Biochemist: What is the target, and where does the binder sit? Here are the sequences.

Target: KEIPAKVSKPQTLSRGWGDNLEWVQTYEEGLYKAKAENKPLMLINHRNDCPHSLALKKAFAEHQGIQKLAEEFILLNVVYDPTDKNLQLDGQYVPKIIFVDPSLVVRADLPGKYSNHQYTYEPADIDHLFENMKKALVLLKTEL

Starting antibody Fv: VH: EVTLKESGPALVKPTQTLTLTCTFSGFSLDGILIGAGWIRQPPGKALEWLANIIQEDFKSYNPSLKNRLTISKDTSKNQVVLTMTNMDPVDTATYYCARINLNYLDVWGQGTMVTVSS VL: DIQMTQSPSSLSASVGDRVTITCLASEDIRNNLAWYQQKPGKAPKLLIYAADNLLSGVPSRFSGSGSGTDYTLTISSLQPEDFATYYCQQNSSSYWTFGGGTKVEIK

Computed backbone of the complex, before any changes:
């Protein structure tokens, strides 16, 4: 007889991006914590059936510098459903890594290396991602 | 198709409270990196940003108007509501709602005229 | 607050001319700048985001450039349908600011 766990256990919130890091469950939770703790939010949008997403995930999880630096971020990863009708400005592509400042400003000044896919990274770009993470930790000036 | 529609048009008297509703279709207001904003434009004048709302309770207001503005959203109705108190003839303008996508106003409503006169 | 100074306030040009509109921010906005086009009687339309990224469907004659505090919208060969008012807008902070607008008139 089929058991309830046939659907499989829920994935850990890390979803392979780093099991030793703390990951939030929702974007709203992420924004709340980012503002409350004055930390930037790193949002990773990916899919399990995307070779590019899987390759970046491996590079990200295996990079010790990134894993250590990620401890200074509020971390969210989202498995994206392309049938979701919400369109993103520069297209619905994965993988996508976006930084949100605790002032709630999206860091559009911290893109990847590809003009048509502004927030994507290839595994070879992992050091560029590391540098962008460092830049994201230099927080924007808040308005009082 | 993504569309936004402001309620109105409106004729209000000085000191009254304006309430505008923006109804969104073709996308969900609870999407990641999706929000809504209100912008106004007095006849013949420049655009003036009023307020933003992203993800539930994350709001920002034009500092010169913040004591008069309230923005809220009802995700179940895919609506955003702007309330502006103590209206004055200088507030006569076209009021726009717009979608915030990755921090940019990428789709705008057609606007609604609000006239404030005695 | 970040002030956005847009110049010129208006200009007239002929079809085919190269048109340049500038936007000066009171502080470094780190390319957090958008350009909008507004035709008479219509809502604004987003043309360019993040200073130099052209929104899909916008004609390639439009381009954005600049960094720091100085930003430019260029129309490489003005067309009759480009008669409009153009606005820059910073989104570098939680309080957003539009420039005063540039009205482009076709001779």
């Amino acid at each position: 007889k089929e058991i309830p766990a046939k659907v499989s256990k829920p994935q850990t919130l890390s979803r392979g991006w780093g099991d030793n890091l703390e990951w939030v469950q929702t974007y709203e939770e992420g924004l709340y914590k980012a503002k409350a703790e004055n930390k930037p939010l790193m949002l990773i949008n990916h899919r399990n059936d995307c070779p590019h997403s899987l390759a970046l995930k491996k590079a990200f999880a295996e990079h010790q510098g990134i894993q250590k630096l990620a401890e200074e971020f509020i971390l969210l990863n989202v498995v994206y459903d392309p049938t979701d009708k919400n369109l993103q400005l520069d297209g619905q592509y994965v993988p996508k890594i976006i930084f949100v400042d605790p002032s709630l400003v999206v860091r559009a000044d911290l893109p990847g290396k590809y003009s048509n896919h502004q927030y994507t990274y290839e595994p070879a770009d992992i050091d560029h991602l590391f540098e962008n993470m460092k830049k994201a930790l230099v927080l924007l000036k808040t308005e009082l | 198709e993504v569309t936004l529609k402001e309620s109105g048009p409106a004729l209000v008297k000085p000191t009254q409270t304006l309430t505008l509703t923006c109804t969104f279709s073709g996308f969900s207001l609870d999407g990641i990196l999706i929000g809504a904003g209100w912008i106004r434009q007095p006849p013949g004048k420049a655009l003036e940003w009023l307020a933003n709302i992203i993800q539930e309770d994350f709001k920002s207001y034009n500092p010169s108007l913040k004591n008069r503005l309230t923005i809220s959203k009802d995700t179940s109705k895919n609506q955003v509501v702007l309330t502006m108190t103590n209206m004055d003839p200088v507030d006569t303008a076209t009021y726009y709602c717009a979608r915030i996508n990755l921090n940019y106003l990428d789709v705008w409503g057609q606007g609604t005229m609000v006239t404030v006169s005695s | 607050d970040i002030q956005m100074t847009q110049s010129p306030s208006s200009l007239s040009a002929s079809v085919g001319d190269r048109v340049t509109i500038t936007c000066l921010a009171s502080e470094d906005i780190r390319n957090n700048l958008a350009w909008y086009q507004q035709k008479p009687g219509k809502a604004p339309k987003l043309l360019i985001y993040a200073a130099d990224n052209l929104l899909s469907g916008v004609p390639s004659r439009f381009s954005g450039s600049g960094s720091g505090t100085d930003y430019t919208l260029t129309i490489s060969s003005l067309q009759p349908e480009d008669f409009a008012t153009y606005y820059c807008q910073q989104n570098s902070s939680s309080y957003w600011t539009f420039g005063g607008g540039t009205k482009v008139e076709i001779k």

Structural biologist: The target is anterior gradient protein 2-B from Xenopus laevis. All structures and outcomes here are computed, with nothing measured. The site spans the target's helical Tyr27 and Leu31, strand residues Leu43 and Ile98, and loops carrying Leu89 and Val106. Numbering is sequential along each chain. Binder residues are marked VH or VL; the rest are the target's. Each round edits the incumbent, the best design so far, and only improvements carry forward.

Biochemist: What's the verdict on VL Asn91Tyr and VL Ser92Glu?

Structural biologist: Neutral: predicted binding is about unchanged. VL Glu92 gains a backbone hydrogen bond with Lys141, but the pose shifts and VL Tyr91 only grazes Leu140. VH Leu33 trades Tyr27 and Ile98 for Leu31, so gains and losses may cancel.

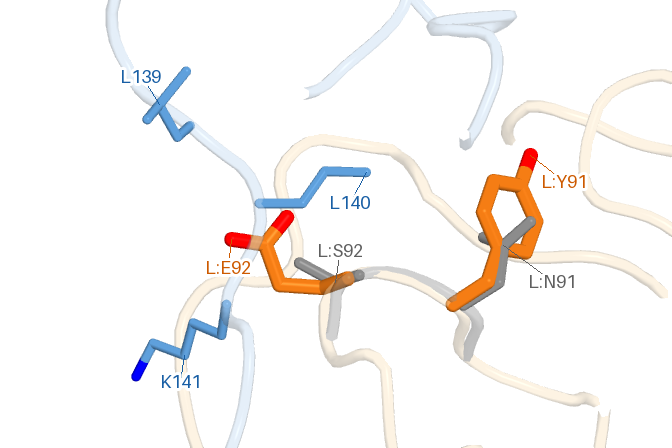
VL Ser92Glu and VL Asn91Tyr near target Leu140 and Lys141, with old side chains gray, new ones orange and target residues blue. Throughout, dashed lines are the polar contacts of just the one model drawn; the text follows the consensus of the predictions, so the two can differ.

Biochemist: Would adopting VH Phe27Gln, VH Ile32Val, VH Ile34Trp and VH Tyr104Val improve our hit?

Structural biologist: No, a slight predicted setback. In a shifted pose, VH Trp34 reaches Lys85 and Gln88, but the shorter VH Val32 leaves Leu43 and Val78, and VH Val104 loses Leu89. The new contacts may not repay that lost hydrophobic packing.

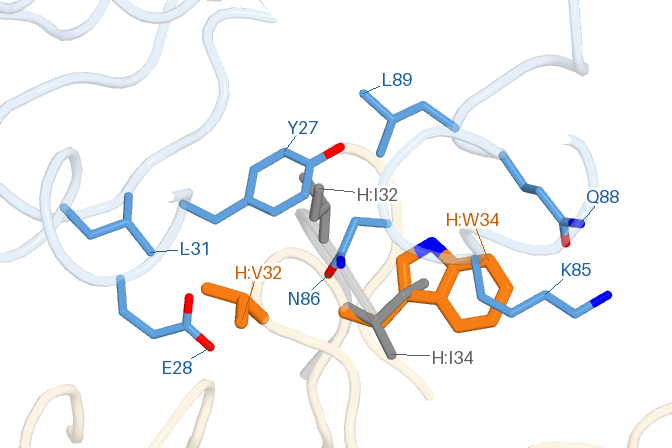
VH Ile32Val and VH Ile34Trp with target Tyr27, Leu31, Lys85 and Gln88.

Biochemist: Tell me plainly whether VH Asn103Gly with VL Ser93Asn helps or harms.

Structural biologist: Neither, really, in the prediction. VH Gly103 has no side chain to rest against Val106, but VH Leu33 picks up that residue, perhaps compensating. VL Asn93 only brushes the target.

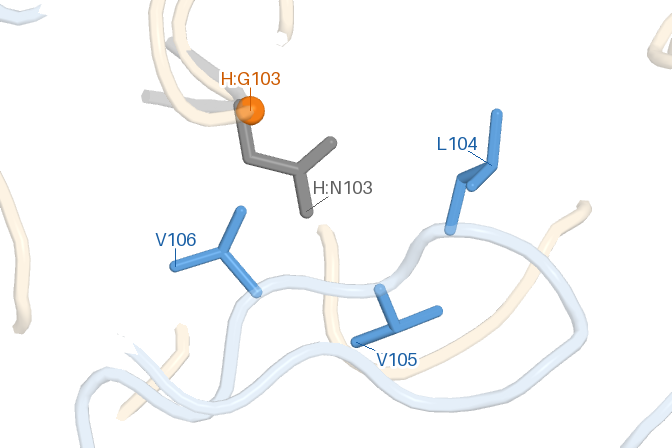
VH Asn103Gly beside target Leu104, Val105 and Val106.

Biochemist: Does VH Gly26Trp with VL Ser94Leu outperform the incumbent?

Structural biologist: No, it is predicted to underperform badly, with no reliable pose. Neither original residue makes much contact, so lost contacts don't explain it. Added bulk might distort either loop.

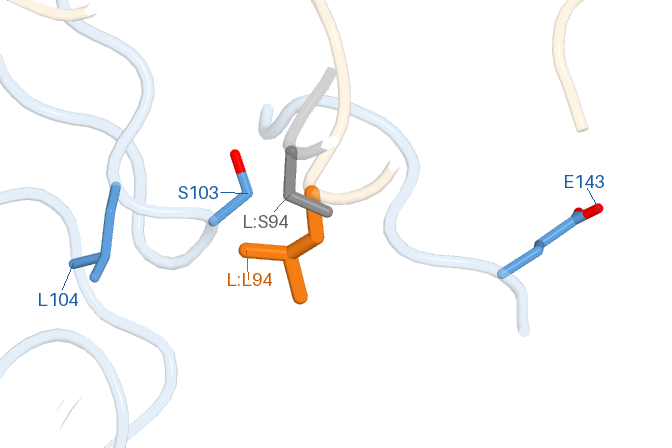
VL Ser94Leu with target Ser103, Leu104 and Glu143.

Biochemist: What's the verdict on VH Asp30Asn, VH Glu56Ser, VH Asp57Ile and VL Asn53Arg?

Structural biologist: Favourable: predicted binding improves, and all four carry forward. VH Ser56 hydrogen-bonds to Glu28 through backbone and side chain, where the glutamate had no lasting contact. Removing two negative charges near Glu28 plausibly eases repulsion too. The longer VL Arg53 bonds to Gln118 and the Ser115 backbone, while VH Asn30 stays off the target. No edit can be credited alone.

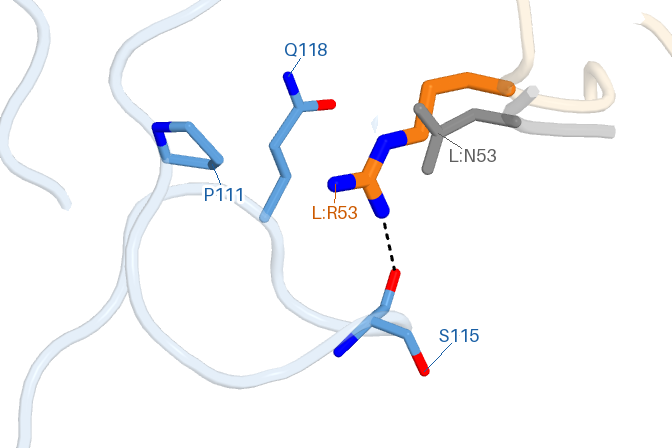
VL Asn53Arg with target Pro111, Ser115 and Gln118.

Biochemist: Would swapping the incumbent for the VH Gly31Leu, VH Phe58Asp variant improve our hit?

Structural biologist: No, a predicted setback. The VH Phe58 ring lies against Leu31, Tyr32, Lys35 and Leu104; aspartate keeps only Leu104. A small charged group probably suits this largely nonpolar patch poorly, and VH Leu31 reaching Pro82 and Leu87 doesn't rescue the design.

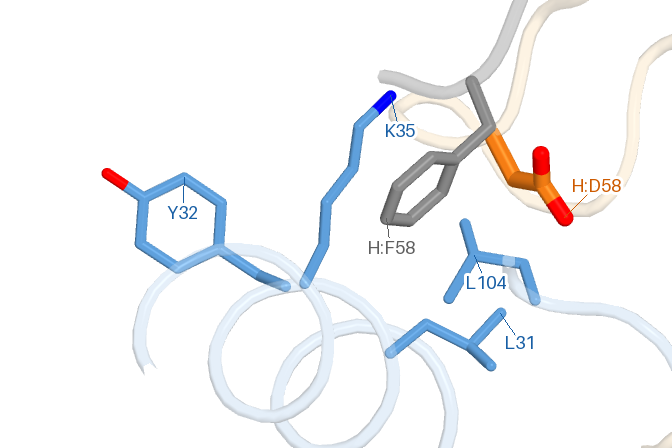
VH Phe58Asp with target Leu31, Tyr32, Lys35 and Leu104.

Biochemist: Plainly, do VH Leu33Lys, VH Asn103Met, VL Ala50Ile and VL Tyr95Trp help or harm?

Structural biologist: They harm predicted binding severely, leaving no dependable pose. VH Leu33 normally sits among Tyr27, Leu43 and Leu87. Burying lysine's charge there would probably be costly, although the other edits could contribute.

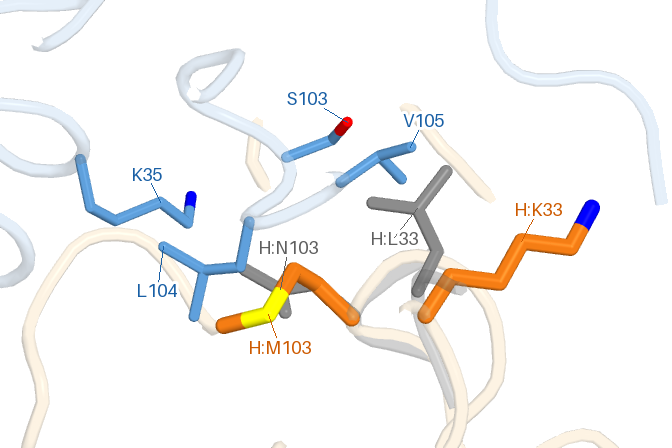
VH Leu33Lys and VH Asn103Met with target Lys35 and Leu104, the old binder laid onto the new pose.

Biochemist: Does the variant with VH Ser56Asn, VH Phe58Gly, VL Glu27Tyr and VL Arg30Met outperform the incumbent?

Structural biologist: No, it falls far short in the prediction and cannot be placed with confidence. Glycine deletes the VH Phe58 ring, and methionine cannot keep VL Arg30's salt bridge with Asp109. Either loss could matter.

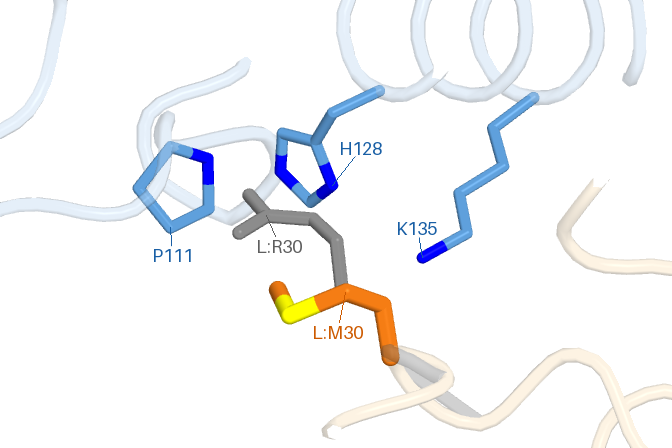
VL Arg30Met with target Pro111, His128 and Lys135, the old binder laid onto the new pose.

Biochemist: What's the verdict on VH Leu33Ile and VH Gln55His?

Structural biologist: Unfavourable, with weaker predicted binding. VH His55 adds Leu31 and a bond to the Glu28 backbone, but VH Ile33 leaves Tyr27, Leu43 and Leu87 for Val100 and Val106. Isoleucine branches nearer the backbone than leucine, so shape may matter here as well as hydrophobicity.

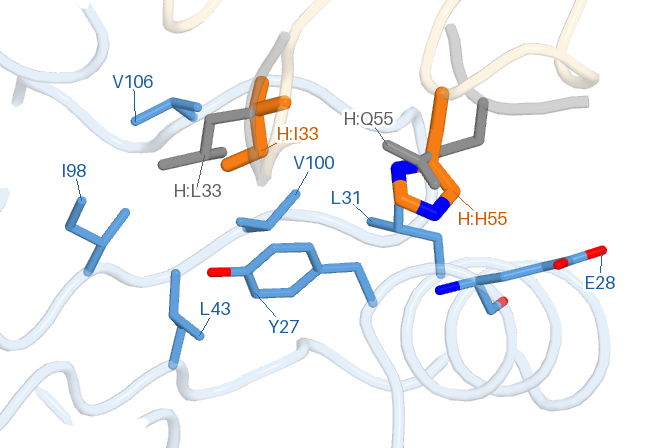
VH Leu33Ile and VH Gln55His with target Tyr27, Glu28, Leu43 and Val100.

Biochemist: Would taking VL Asp52Ser and VL Asn91Ser improve our hit?

Structural biologist: Yes, a predicted improvement, and both join the incumbent. Their own contacts don't explain it: VL Ser52 remains off the target, and VL Ser91 still only grazes Val105. The effect may be indirect, since VH Asn101 gains packing against Leu89 and a bond to the Leu87 backbone.

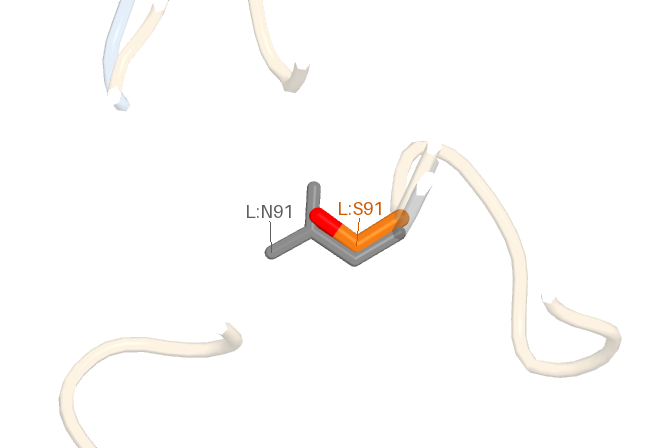
VL Asn91Ser, with no target residue close enough to be drawn.

Biochemist: Tell me whether VH Ser56Asn with VH Asp106Glu helps or harms.

Structural biologist: Neither, as modelled. VH Asn56 preserves the hydrogen bonds to Glu28, and VH Glu106 meets Leu89 as the aspartate does. That also makes VH Ser56Asn an unlikely cause of the earlier collapse.

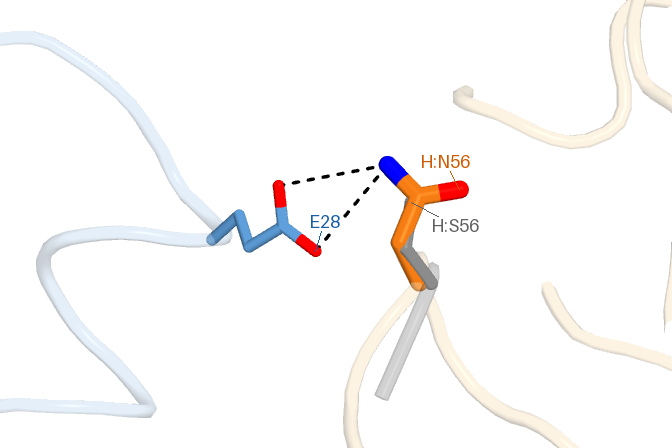
VH Ser56Asn beside target Glu28.

Biochemist: Does VH Leu102Gly with VL Arg53Asn outperform the incumbent?

Structural biologist: Yes, it is predicted to, and both edits stay. VH Gly102 largely gives up Leu89, while VH Leu33 gains Ile98 and Val106, and VH Ile32 gains Gln88. Less bulk may let the neighbouring loop settle in. The restored VL Asn53 still bonds to Gln118, so arginine seems dispensable.

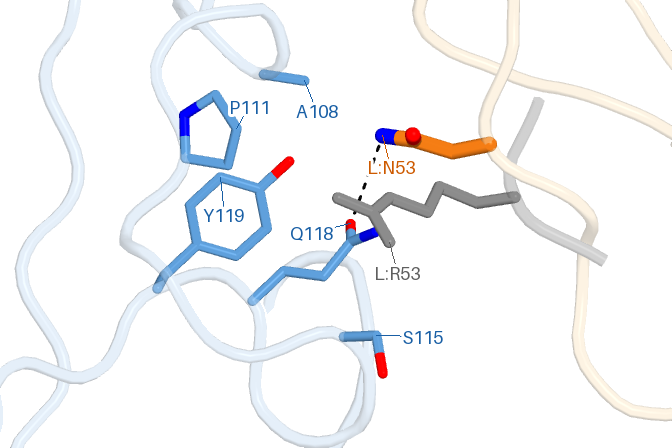
VL Arg53Asn with target Ser115, Gln118 and Tyr119.

Biochemist: What's the verdict on VH Gln55His, VH Ser56Lys, VH Phe58Met and VH Gly102Met?

Structural biologist: Unfavourable: computed binding weakens. VH Lys56 forms a salt bridge with Glu28, and VH Met102 reaches Gln88, Ile98 and Tyr119. But serine's hydrogen bonds go, VH Met58 loses Leu31 and Tyr32, and VH Ile32 loses Leu43. Those losses apparently outweigh an attractive charge pair.

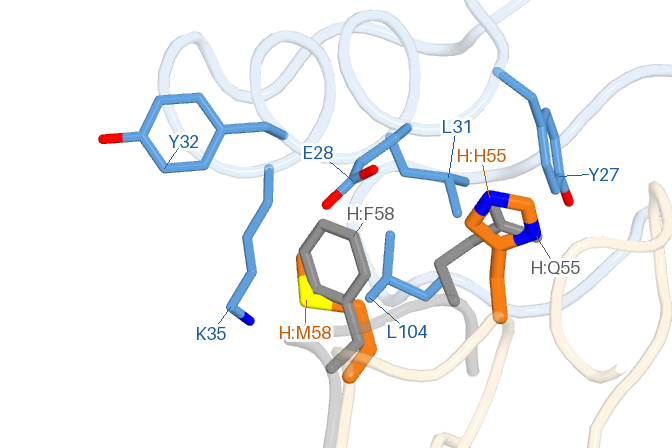
VH Phe58Met and VH Gln55His with target Tyr27, Leu31, Tyr32 and Leu104.

Biochemist: Would switching to VL Arg30Leu and VL Ala50Tyr improve our hit?

Structural biologist: No, the predicted change is lateral. VL Leu30 removes a positive charge near Arg107 but sacrifices a bond to the Val138 backbone. VL Tyr50 extends to Asp109, while VH Leu33 loses hydrophobic contacts. These probably offset one another.

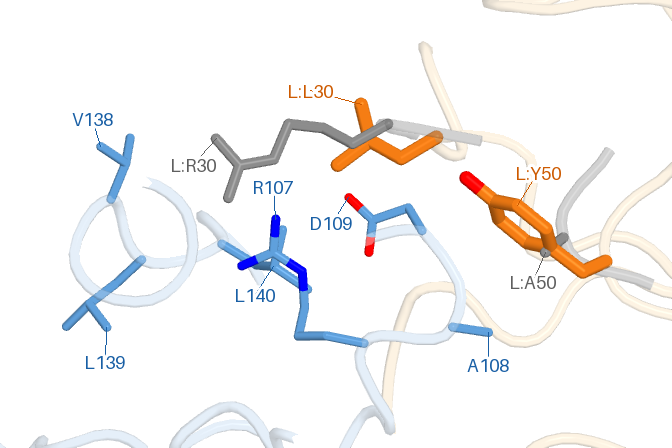
VL Arg30Leu and VL Ala50Tyr with target Arg107, Ala108, Asp109 and Leu140.

Biochemist: Plainly, do VH Phe58Leu and VL Ser91Trp help or harm?

Structural biologist: They harm predicted binding greatly. VH Leu58 loses Tyr32, VL Trp91 presses against Val105, and the pose shifts, taking VH Ile32 and VH Leu33 off Leu43. Tyrosine at VL 91 also came with a shift, though without a penalty, so bulk alone is an incomplete explanation. The missing VH Phe58 ring may matter too.

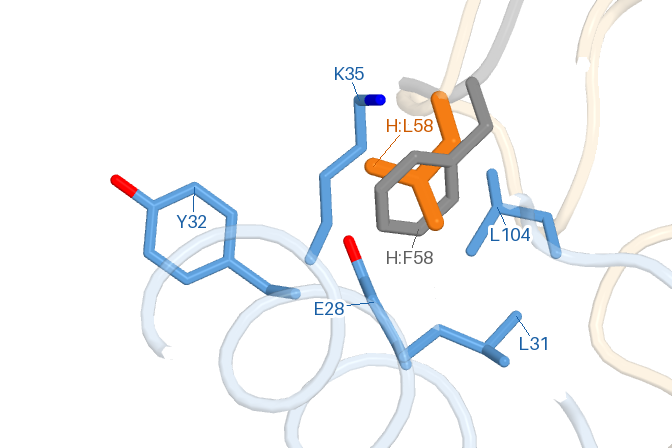
VH Phe58Leu with target Leu31, Tyr32 and Leu104.

Biochemist: Does VH Asn101Ala with VH Asn103Ser outperform the incumbent?

Structural biologist: No, the prediction is far worse, with no trustworthy pose. The asparagines hydrogen-bond to the backbones of Leu89 and Val106, respectively. Alanine's side chain cannot do that, and serine's may be too short. Since glycine is tolerated at VH 103 in an earlier round, I suspect the VH 101 edit more.

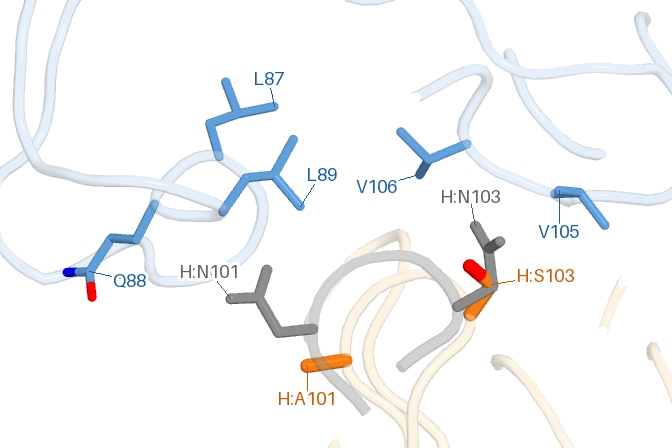
VH Asn103Ser and VH Asn101Ala with target Leu89, Val105 and Val106.

Biochemist: What's the verdict on VH Ser56Thr, VH Gly102Leu, VH Asn103Gly and VL Ser91Asn?

Structural biologist: Neutral, with similar predicted binding. VH Thr56 keeps a hydroxyl and the Glu28 bonds, and VL Asn91 remains peripheral. VH Gly103 loses Val105 and Val106, but VH Leu102 reaches Leu89, Asp90 and Tyr119, possibly making up the difference.

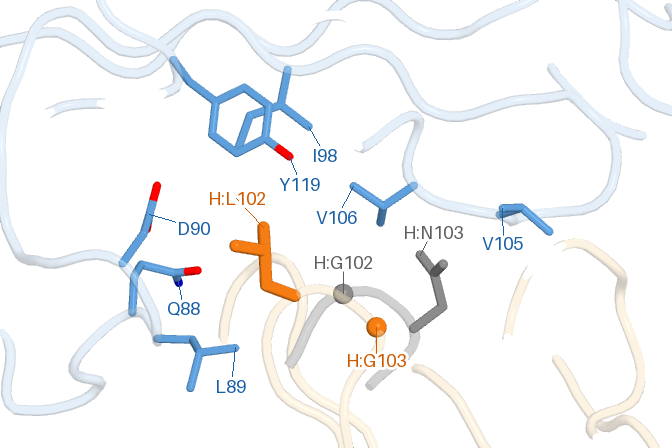
VH Gly102Leu and VH Asn103Gly with target Leu89, Asp90, Val106 and Tyr119.

Biochemist: Would adopting VH Ile57Gly and VL Asn53Arg improve our hit?

Structural biologist: No, a large predicted setback, and the pose becomes uncertain. VH Ile57 only skims Glu28 and Tyr32, so its contacts explain little. Earlier incumbents accommodate VL Arg53, which suggests that glycine loosens the loop carrying VH Ser56 and VH Phe58.

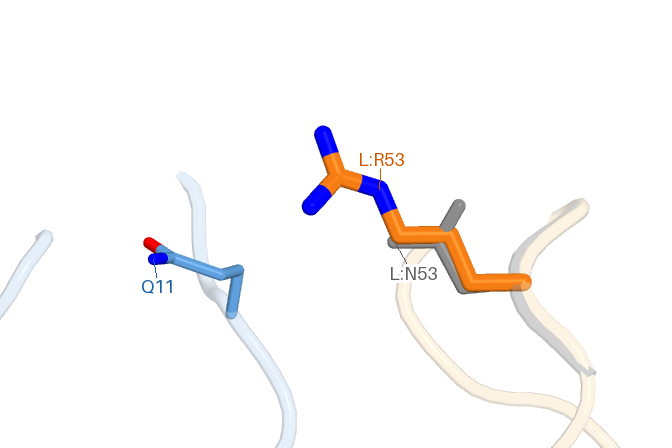
VL Asn53Arg with target Gln11, the old binder laid onto the new pose.

Biochemist: Which design is best overall?

Structural biologist: The one carrying VH Asp30Asn, VH Glu56Ser, VH Asp57Ile, VH Leu102Gly, VL Asp52Ser and VL Asn91Ser. It is predicted to bind far better than the start, with a confidently modelled interface.

Its sequence: VH: EVTLKESGPALVKPTQTLTLTCTFSGFSLNGILIGAGWIRQPPGKALEWLANIIQSIFKSYNPSLKNRLTISKDTSKNQVVLTMTNMDPVDTATYYCARINGNYLDVWGQGTMVTVSS VL: DIQMTQSPSSLSASVGDRVTITCLASEDIRNNLAWYQQKPGKAPKLLIYAASNLLSGVPSRFSGSGSGTDYTLTISSLQPEDFATYYCQQSSSSYWTFGGGTKVEIK

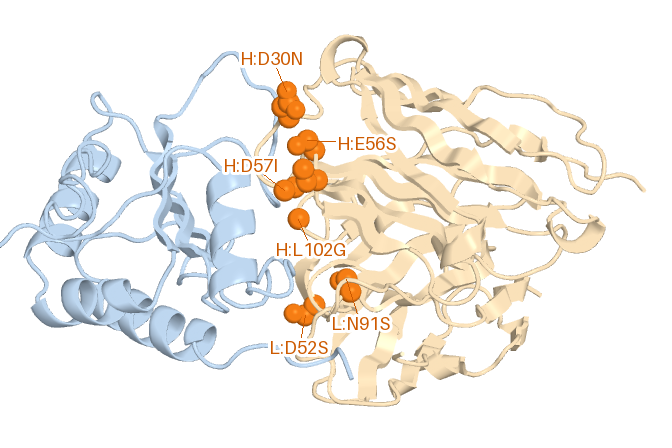
The whole final complex, with the target pale blue, the binder pale orange and side chains that differ from the start as orange spheres.

Biochemist: So what does this target want from a binder?

Structural biologist: The predictions favour hydrophobic anchors of the appropriate shape: VH Ile32 and VH Leu33 against Tyr27 and Leu43, VH Tyr104 against Leu89, and the VH Phe58 ring across Leu31, Tyr32 and Leu104. Every round replacing that ring fares worse.

Around those anchors, they favour neutral hydrogen-bonding groups: serine, threonine or asparagine at VH 56 for Glu28, VH Asn101 for the Leu89 backbone, and VL Asn53 for Gln118. VH Asn103 suits the Val106 backbone, though glycine is tolerated there alongside VH Leu102. Small residues do well at VH 102 and VL 91.

They argue against acidic residues at VH 56 to 58, lysine or isoleucine at VH 33, glycine at VH 57, and enlarging VH 26 and VL 94 together. Because the edits always come in groups, each preference remains an inference.